The surface our binder covers is rich in acidic side chains, with a pair of arginines and a few hydrophobic footholds spread over loops, strands and a stretch of helix. It belongs to a DUF7878 domain-containing protein from a Chloroflexota bacterium.

Here is the target: MISIDFRDARIDGRRPTERHEVLLRIVARLVVTDDGTELFAESEFPIVELAQHLWRWLRVGAVNNSGFTYKSMESEQEDLLWFARESDGWSIGSADRKIAAGVRLEEIRTASERFVDRVSVEIPGSLGVPVRDVIVGS

And here is our starting antibody Fv: VH: QVQLVQSGAEVKKPGASVKVSCKASGYTFSSYGMHWVRQAPGQGLEWIGKIFPSSGKTHFNQKFEDRATLTVDRSTSTVYMELSSLRSEDTAVYYCAKQQRFRLDYWGQGTTVTVSS VL: DIQMTQSPSSLSASVGDRVTITCRTSGNVLFLLAWYQQKPGKAPKLLIYNADALADAVPSRFSGSGSGTDYTLTISSLQPEDFATYYCQHYYDGSITFGGGTKVEIK

Computed backbone of the complex, before any changes:
């Protein structure tokens, strides 16, 4: 079962007070696993911004069977995490690396929902930064 | 340990081209952009452009767009910067630098390119 | 295109002095601004990123501040190894621009 998770969340620099700071200063080690086996990890990942992008995709893109590509608001590296529909299922990747293939859309949806929920609960709890309005707003 | 090792100094005549290499080690090469920055004698830093090794996609400072070419060899974790139609004003130290999010966290040692008649 | 004005272009200071260097941008770069130190004959070294985050192994006497269009690098008590040239750099809209540099010289 695919999981999208994070470890070692922290604030880079000063405590965020503005929306764009909440999106970009909170970073963690992003981890993708399959039944506990680590397939992909990336440090200093802006997990609140990722949660916002996944939440938007879950509302519209996933419902319409559209792919997902994470694009940071301040980066041109548009393929840091992506989901793509293929002839025999879905793929998960980063840049030119295919992390997993033949995945059911429902697994990816469930992993994404769980990730968004974890960020929404654990970041305020551990770092004292409210994030829910940033994730679901605008 | 992240290292960026550049090719040696070059002496060129006006109108020629130069190709500088930058070999990366100590990190996942395809996951991070590689930038090129130059510094003319006694001058500041000037951004030339960048390449994403995963896609080969490039972006350039408009000043260099017509003369600079960036390429990558993923099998050797090496980026190449080629500058054509050289002029004396292109005399500089040329650096490669690894991108981490919004900053250049590791730099090569520099390659001196001298353009003289 | 975002232009960067770094000031002063040079300054003379003594060991122990508090040194302040400023970088002003023609447009809002949010907080996506970095500071670099460069010694003669060496590549630049990252000091500060995200306006105020200290890079690894950088002494705590270095600090950054600012937002929007106005940014500051401060050295709280100048040390002999801090005599160098300092550059600010923005990363916004996919492009990089450097400030003109500030040379910090021994008085």
């Amino acid at each position: 079962m695919i999981s999208i998770d994070f470890r070692d969340a922290r604030i880079d620099g000063r405590r965020p007070t503005e929306r764009h700071e909440v999106l970009l200063r909170i970073v963690a080690r992003l981890v993708v696993t399959d039944d506990g086996t680590e397939l992909f990890a990336e440090s200093e990942f802006p997990i609140v911004e990722l949660a916002q992008h996944l939440w938007r995709w879950l509302r519209v893109g996933a419902v319409n069977n559209s792919g997902f590509t994470y694009k940071s608001m301040e980066s041109e590296q548009e393929d840091l995490l992506w989901f793509a529909r293929e002839s025999d299922g879905w793929s998960i990747g980063s840049a030119d690396r295919k992390i997993a293939a033949g995945v059911r859309l429902e697994e990816i949806r469930t992993a994404s929902e769980r990730f968004v929920d974890r960020v929404s609960v654990e970041i305020p709890g551990s770092l004292g930064v409210p994030v829910r309005d940033v994730i679901v707003g605008s | 340990q992240v290292q960026l090792v550049q090719s040696g100094a070059e002496v060129k005549k006006p109108g020629a081209s130069v190709k500088v290499s930058c070999k990366a080690s100590g990190y996942t090469f395809s996951s991070y952009g590689m930038h090129w920055v130059r510094q003319a004698p006694g001058q500041g830093l000037e951004w030339i452009g960048k390449i994403f090794p995963s896609s080969g996609k490039t972006h350039f400072n408009q000043k260099f767009e017509d003369r600079a070419t960036l390429t990558v060899d993923r099998s050797t974790s090496t980026v190449y910067m080629e500058l054509s139609s050289l002029r004396s004003e292109d005399t500089a130290v040329y650096y490669c630098a690894k991108q981490q999010r919004f900053r250049l966290d590791y730099w090569g040692q520099g390659t001196t390119v001298t353009v003289s008649s | 295109d975002i232009q960067m004005t770094q000031s002063p272009s040079s300054l003379s200071a003594s060991v122990g002095d508090r040194v302040t260097i400023t970088c002003r941008t023609s447009g809002n770069v949010l907080f996506l601004l970095a500071w670099y130190q460069q010694k003669p004959g060496k590549a630049p070294k990252l000091l500060i990123y995200n306006a105020d985050a200290l890079a690894d192994a950088v002494p705590s006497r270095f600090s950054g501040s600012g937002s929007g269009t106005d940014y500051t690098l401060t050295i709280s008590s100048l040390q002999p190894e801090d005599f160098a040239t300092y550059y600010c750099q923005h990363y916004y809209d996919g492009s990089i621009t450097f400030g003109g540099g500030t040379k910090v010289e021994i008085k």

Binder residues carry H: or L: for the heavy or light chain, each numbered sequentially; target residues have no prefix. Every structure, and every verdict on binding, is computed rather than measured.

## Step 1: CDR-H3 and CDR-L3

Introducing H:F102M and L:D93K is predicted to raise binding. The methionine keeps the phenylalanine's packing against E74 but gives up L24. L:K93 only grazes M73 to S75, while its neighbour L:G94 gains a backbone hydrogen bond to E74. Removing an aspartate near E76 plausibly eases repulsion, though we cannot divide the credit. Both changes go forward.

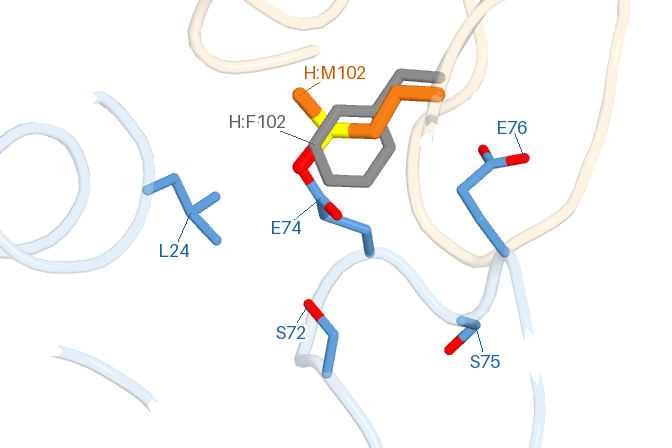
H:F102M near L24 and E74, with the old side chain gray, the new one orange and target residues blue. Each close-up shows one of several predicted models, with close polar atoms joined by dashes; the text follows the consensus of the predictions, so the two can differ.

## Step 2: CDR-H1 and CDR-L2

Once H:S30L and L:D52Y are in the sequence, predicted affinity is far lower than for the best design so far. H:S30 normally hydrogen-bonds to D96, and L:D52 forms salt bridges with R14 and R25. The variant cannot be placed reliably, but losing that hydroxyl or that negative charge could explain the drop. We keep neither.

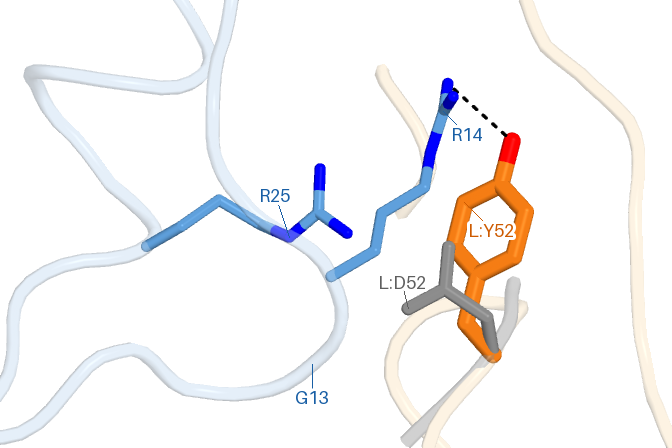
L:D52Y beside G13, R14 and R25.

## Step 3: CDR-H3 and CDR-L2

H:R101N with L:A53H probably leaves the binder holding far less tightly, by our prediction. H:R101 hydrogen-bonds to the L24 backbone, lies against P46 and pairs with E74, whereas L:A53 merely brushes D12 and G13. No convincing pose emerges. Asparagine lacks arginine's reach and charge, and histidine may crowd the target loop. Both are dropped.

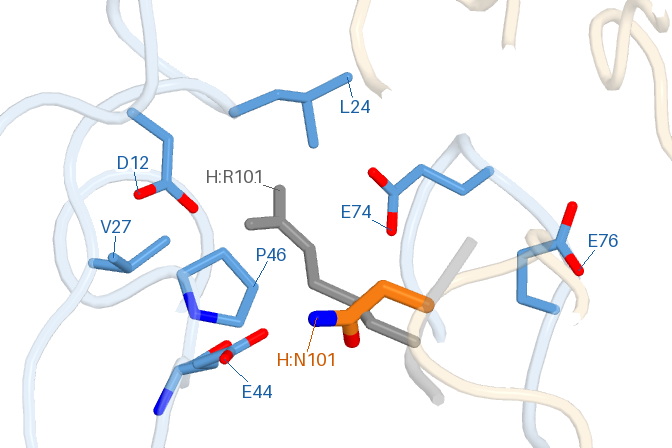
H:R101N laid onto the earlier design's pose, among L24, E44, P46 and E74.

## Step 4: CDR-H3 and CDR-L3

With H:R103K and L:K93Y, the binder is expected to bind far less tightly. Lysine preserves the arginine's salt bridge to E44, and the tyrosine skims E76 instead of M73 to S75. The L:G94 bond to E74 disappears, although H:K50 and H:R101 gain polar contacts. Less positive charge may matter, but the contacts hardly explain so large a loss. We discard the pair.

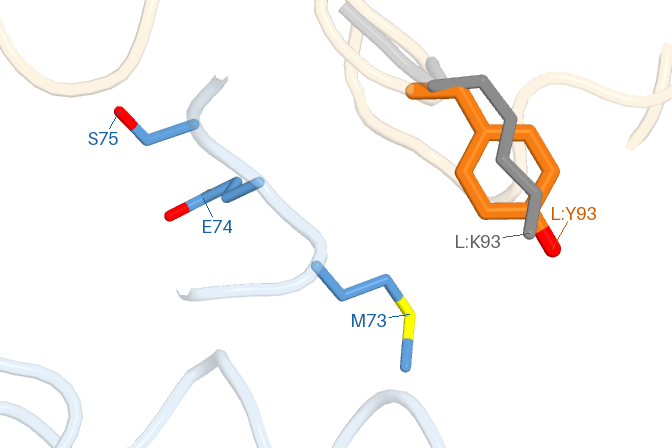
L:K93Y alongside M73, E74 and S75.

## Step 5: Neighbours in CDR-H3

Carrying H:R101Y and H:M102Y, the binder is impaired in modelled binding. Both original residues contact E74; the tyrosines sit in a different pose, H:Y101 against S138 and H:Y102 against W55 and V136. The loop seems to have lost its hold on the acidic patch, and neither change stays.

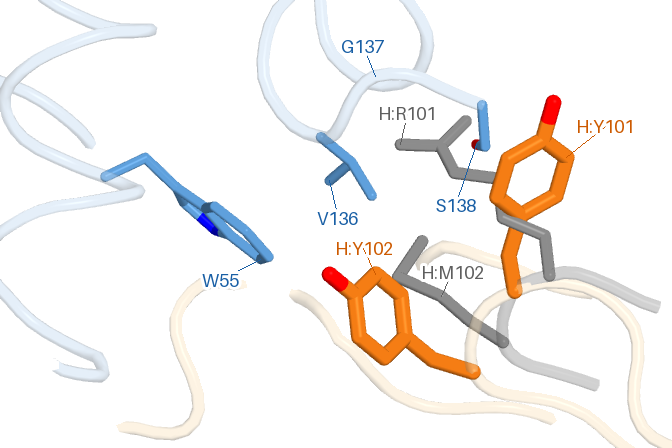
H:R101Y and H:M102Y near W55, V136 and S138, with the old binder laid onto the new pose.

## Step 6: CDR-H2 and CDR-H3

Introducing H:F52N and H:R103Y is predicted to lower binding sharply. We remove a ring resting on Q77 and E78, along with a charge paired with E44. Either loss could matter, and there is no trustworthy structure to separate them. The best design so far stands.

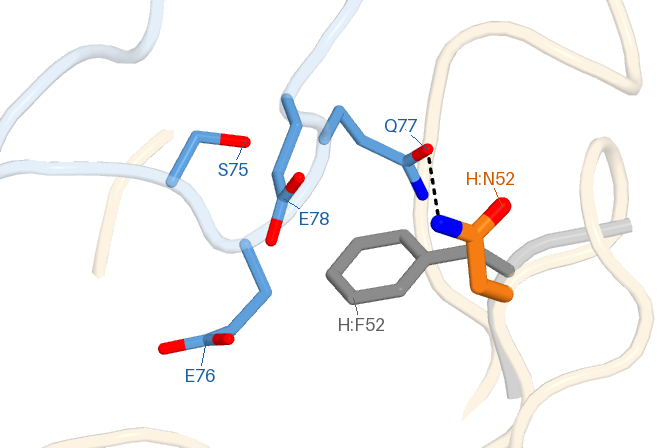
H:F52N beside the target stretch from S75 to E78.

## Step 7: CDR-H3 and CDR-L2

Once H:R101F and L:D52N are in place, computed affinity is much lower. This neutralizes the partner of E74 and the partner of R14 and R25, and the binder finds no dependable pose. Phenylalanine offers bulk and asparagine mimics aspartate's shape, but neither can form a salt bridge. We set both aside.

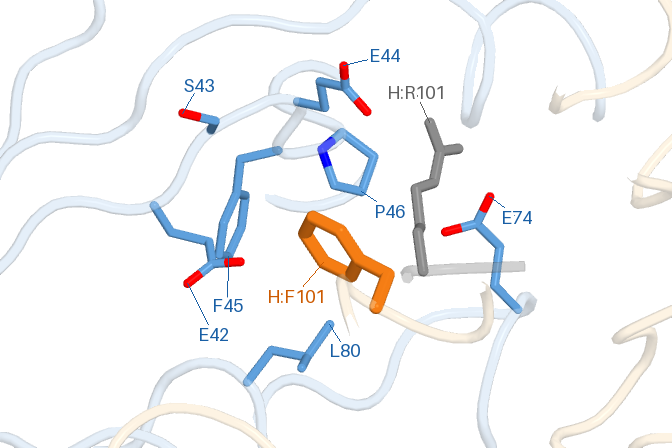
H:R101F amid E44, P46 and E74.

## Step 8: CDR-H2 and CDR-H3

The prediction for H:F52N with H:R101Y is that they probably leave binding far weaker. Gone are the ring against Q77 and E78 and the arginine spanning L24 and E74; where their replacements sit is uncertain. Each change has now fared poorly with two different partners, though never alone. Neither is kept.

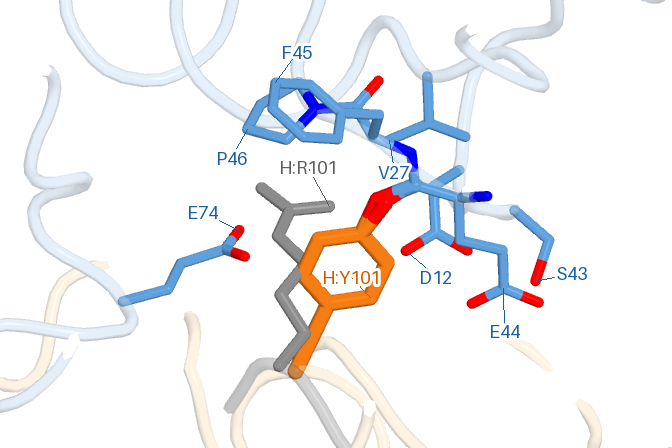
H:R101Y near V27, E44, P46 and E74.

## Step 9: CDR-H1 and CDR-H3

With H:G33N and H:R101I, we expect much looser binding. H:G33 has no lasting target contact, but adding a side chain could strain its loop. Isoleucine cannot reproduce the arginine's polar bonds to L24 and E74. Without a reliable pose, both explanations remain inferences, and we leave both changes behind.

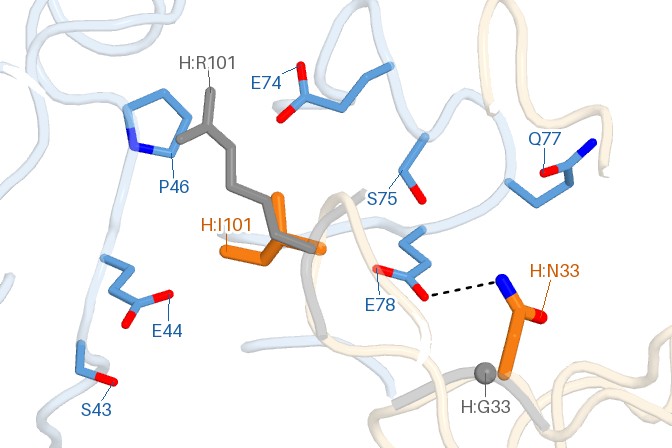
H:R101I and H:G33N with E44, P46, E74 and Q77.

## Step 10: CDR-H2 and the light framework

Carrying H:S54D and L:Y49T, the binder is greatly impaired in predicted binding. The serine's packing against A95 and D96 gives way to a faint touch on R97, perhaps because D96 repels aspartate. The short threonine scarcely reaches D12, which tyrosine both packs against and hydrogen-bonds. New contacts elsewhere, including H:S55 with D96, apparently cannot compensate. We drop the pair.

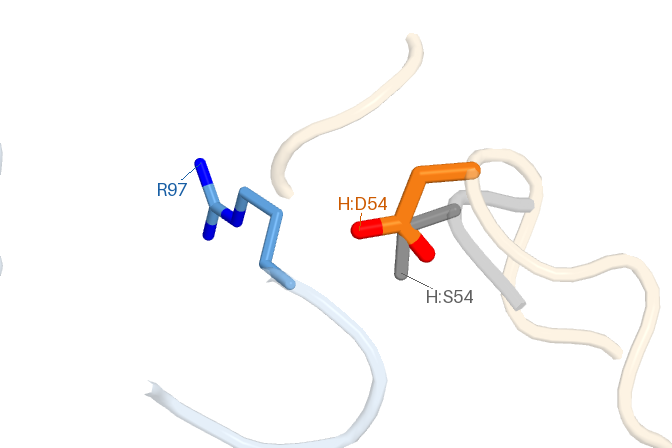
H:S54D near R97, with the old binder laid onto the new pose.

## Step 11: CDR-H1 and CDR-H2

Introducing H:F29S and H:F52Y is predicted to raise binding. H:S29 hydrogen-bonds to R97, where phenylalanine makes no steady target contact. H:Y52 retains packing against E78, while Q77 now bonds to H:K50. H:S55 settles against D96, and H:Y32 lets go of E42. Adding hydroxyls while keeping a ring at H:52 may suit this polar surface. Both go forward, sharing the credit.

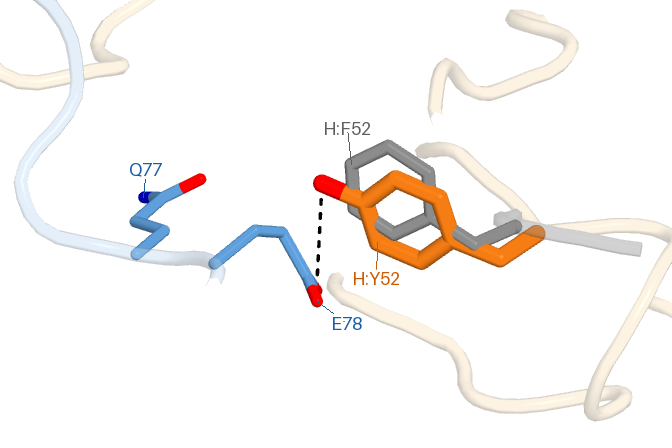
H:F52Y beside Q77 and E78, with the old binder laid onto the new pose.

## Step 12: CDR-H1 and CDR-L1

Once H:S31L and L:L32F are in the sequence, modelled affinity is higher. H:L31 trades a hydrogen bond to S94 for packing against E42 and L80, and L:F32 rests on L24 rather than E74. Each finds a target leucine, suggesting better hydrophobic burial. Other contacts shift too: H:S29 bonds to E42 and H:R101 pairs with E44, while H:K50 releases Q77. We keep both changes.

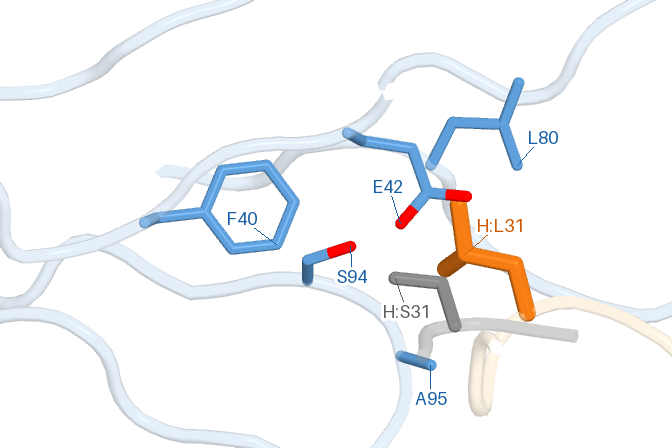
H:S31L among F40, E42, L80 and S94.

## Step 13: CDR-H1 and CDR-H2

H:M34I with H:S54G probably leaves binding about as tight, as computed. Neither residue at H:34 holds a target contact. Glycine gives up most of the serine's contact with D96, perhaps offset by H:H59 meeting Q77 and L:K93 meeting E76. We stay with the best design so far.

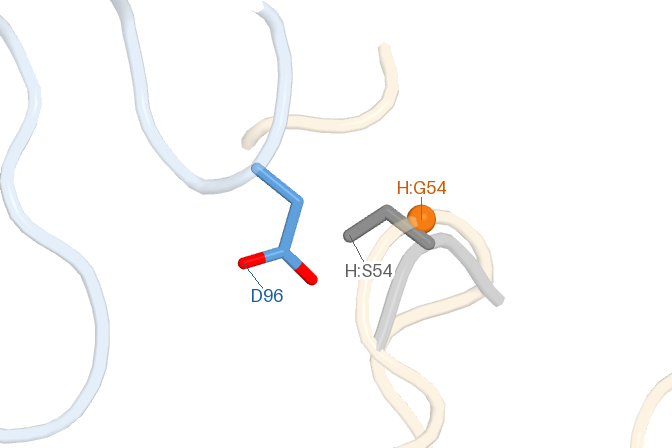
H:S54G next to D96.

## Step 14: CDR-H1 and CDR-H3

With H:M34I and H:Q100R, the binder is expected to bind less tightly. H:I34 again makes no steady contact. Where glutamine only brushes S43 and E44, the new arginine forms a salt bridge with E44, but H:R101 loses its own. The arginines may be competing for one carboxylate, although H:Q100R is not tested alone. Neither change is kept.

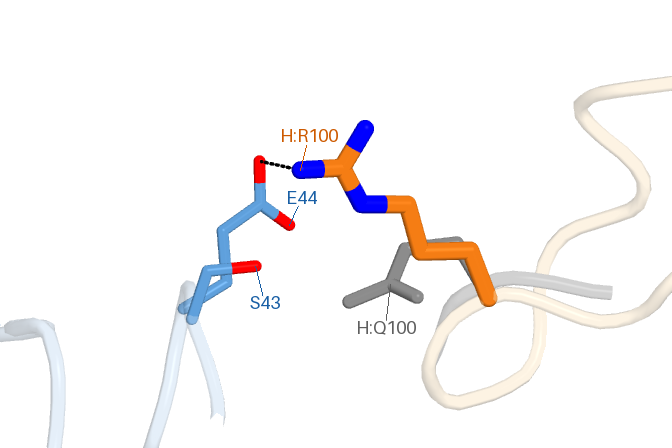
H:Q100R beside S43 and E44.

## What this target wants

The best design overall comes from step 12 and carries H:F29S, H:S31L, H:F52Y, H:F102M, L:L32F and L:D93K. Its interface is modelled with confidence, and its predicted binding is far better than at the start.

Here is its sequence: VH: QVQLVQSGAEVKKPGASVKVSCKASGYTSSLYGMHWVRQAPGQGLEWIGKIYPSSGKTHFNQKFEDRATLTVDRSTSTVYMELSSLRSEDTAVYYCAKQQRMRLDYWGQGTTVTVSS VL: DIQMTQSPSSLSASVGDRVTITCRTSGNVLFFLAWYQQKPGKAPKLLIYNADALADAVPSRFSGSGSGTDYTLTISSLQPEDFATYYCQHYYKGSITFGGGTKVEIK

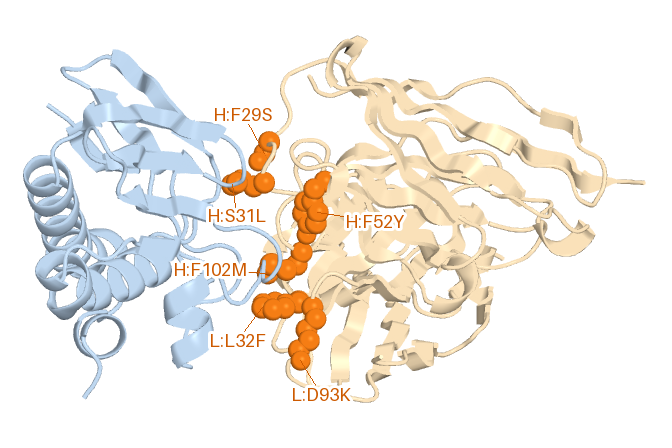
The final complex, with the target pale blue, the binder pale orange and side chains that differ from the start as orange spheres.

Because changes come in pairs, our lessons about single positions are inferences. The predictions favor matched charges: arginines at H:101 and H:103 for the E44 and E74 patch, and aspartate at L:52 for R14 and R25. Every variant replacing one of these fares worse.

Around them, the predictions favor hydrophobic packing, with H:L31 on L80, L:F31 and L:F32 on L24, and H:M102 along E74. They also favor aromatic rings at H:52 and L:49, facing E78 and D12, a small hydrogen-bonding residue at H:29, and lysine at L:93.

They argue against acidic side chains beside D96 or E76, against trading the charged anchors for neutral bulk, and against adding another arginine where E44 already has partners.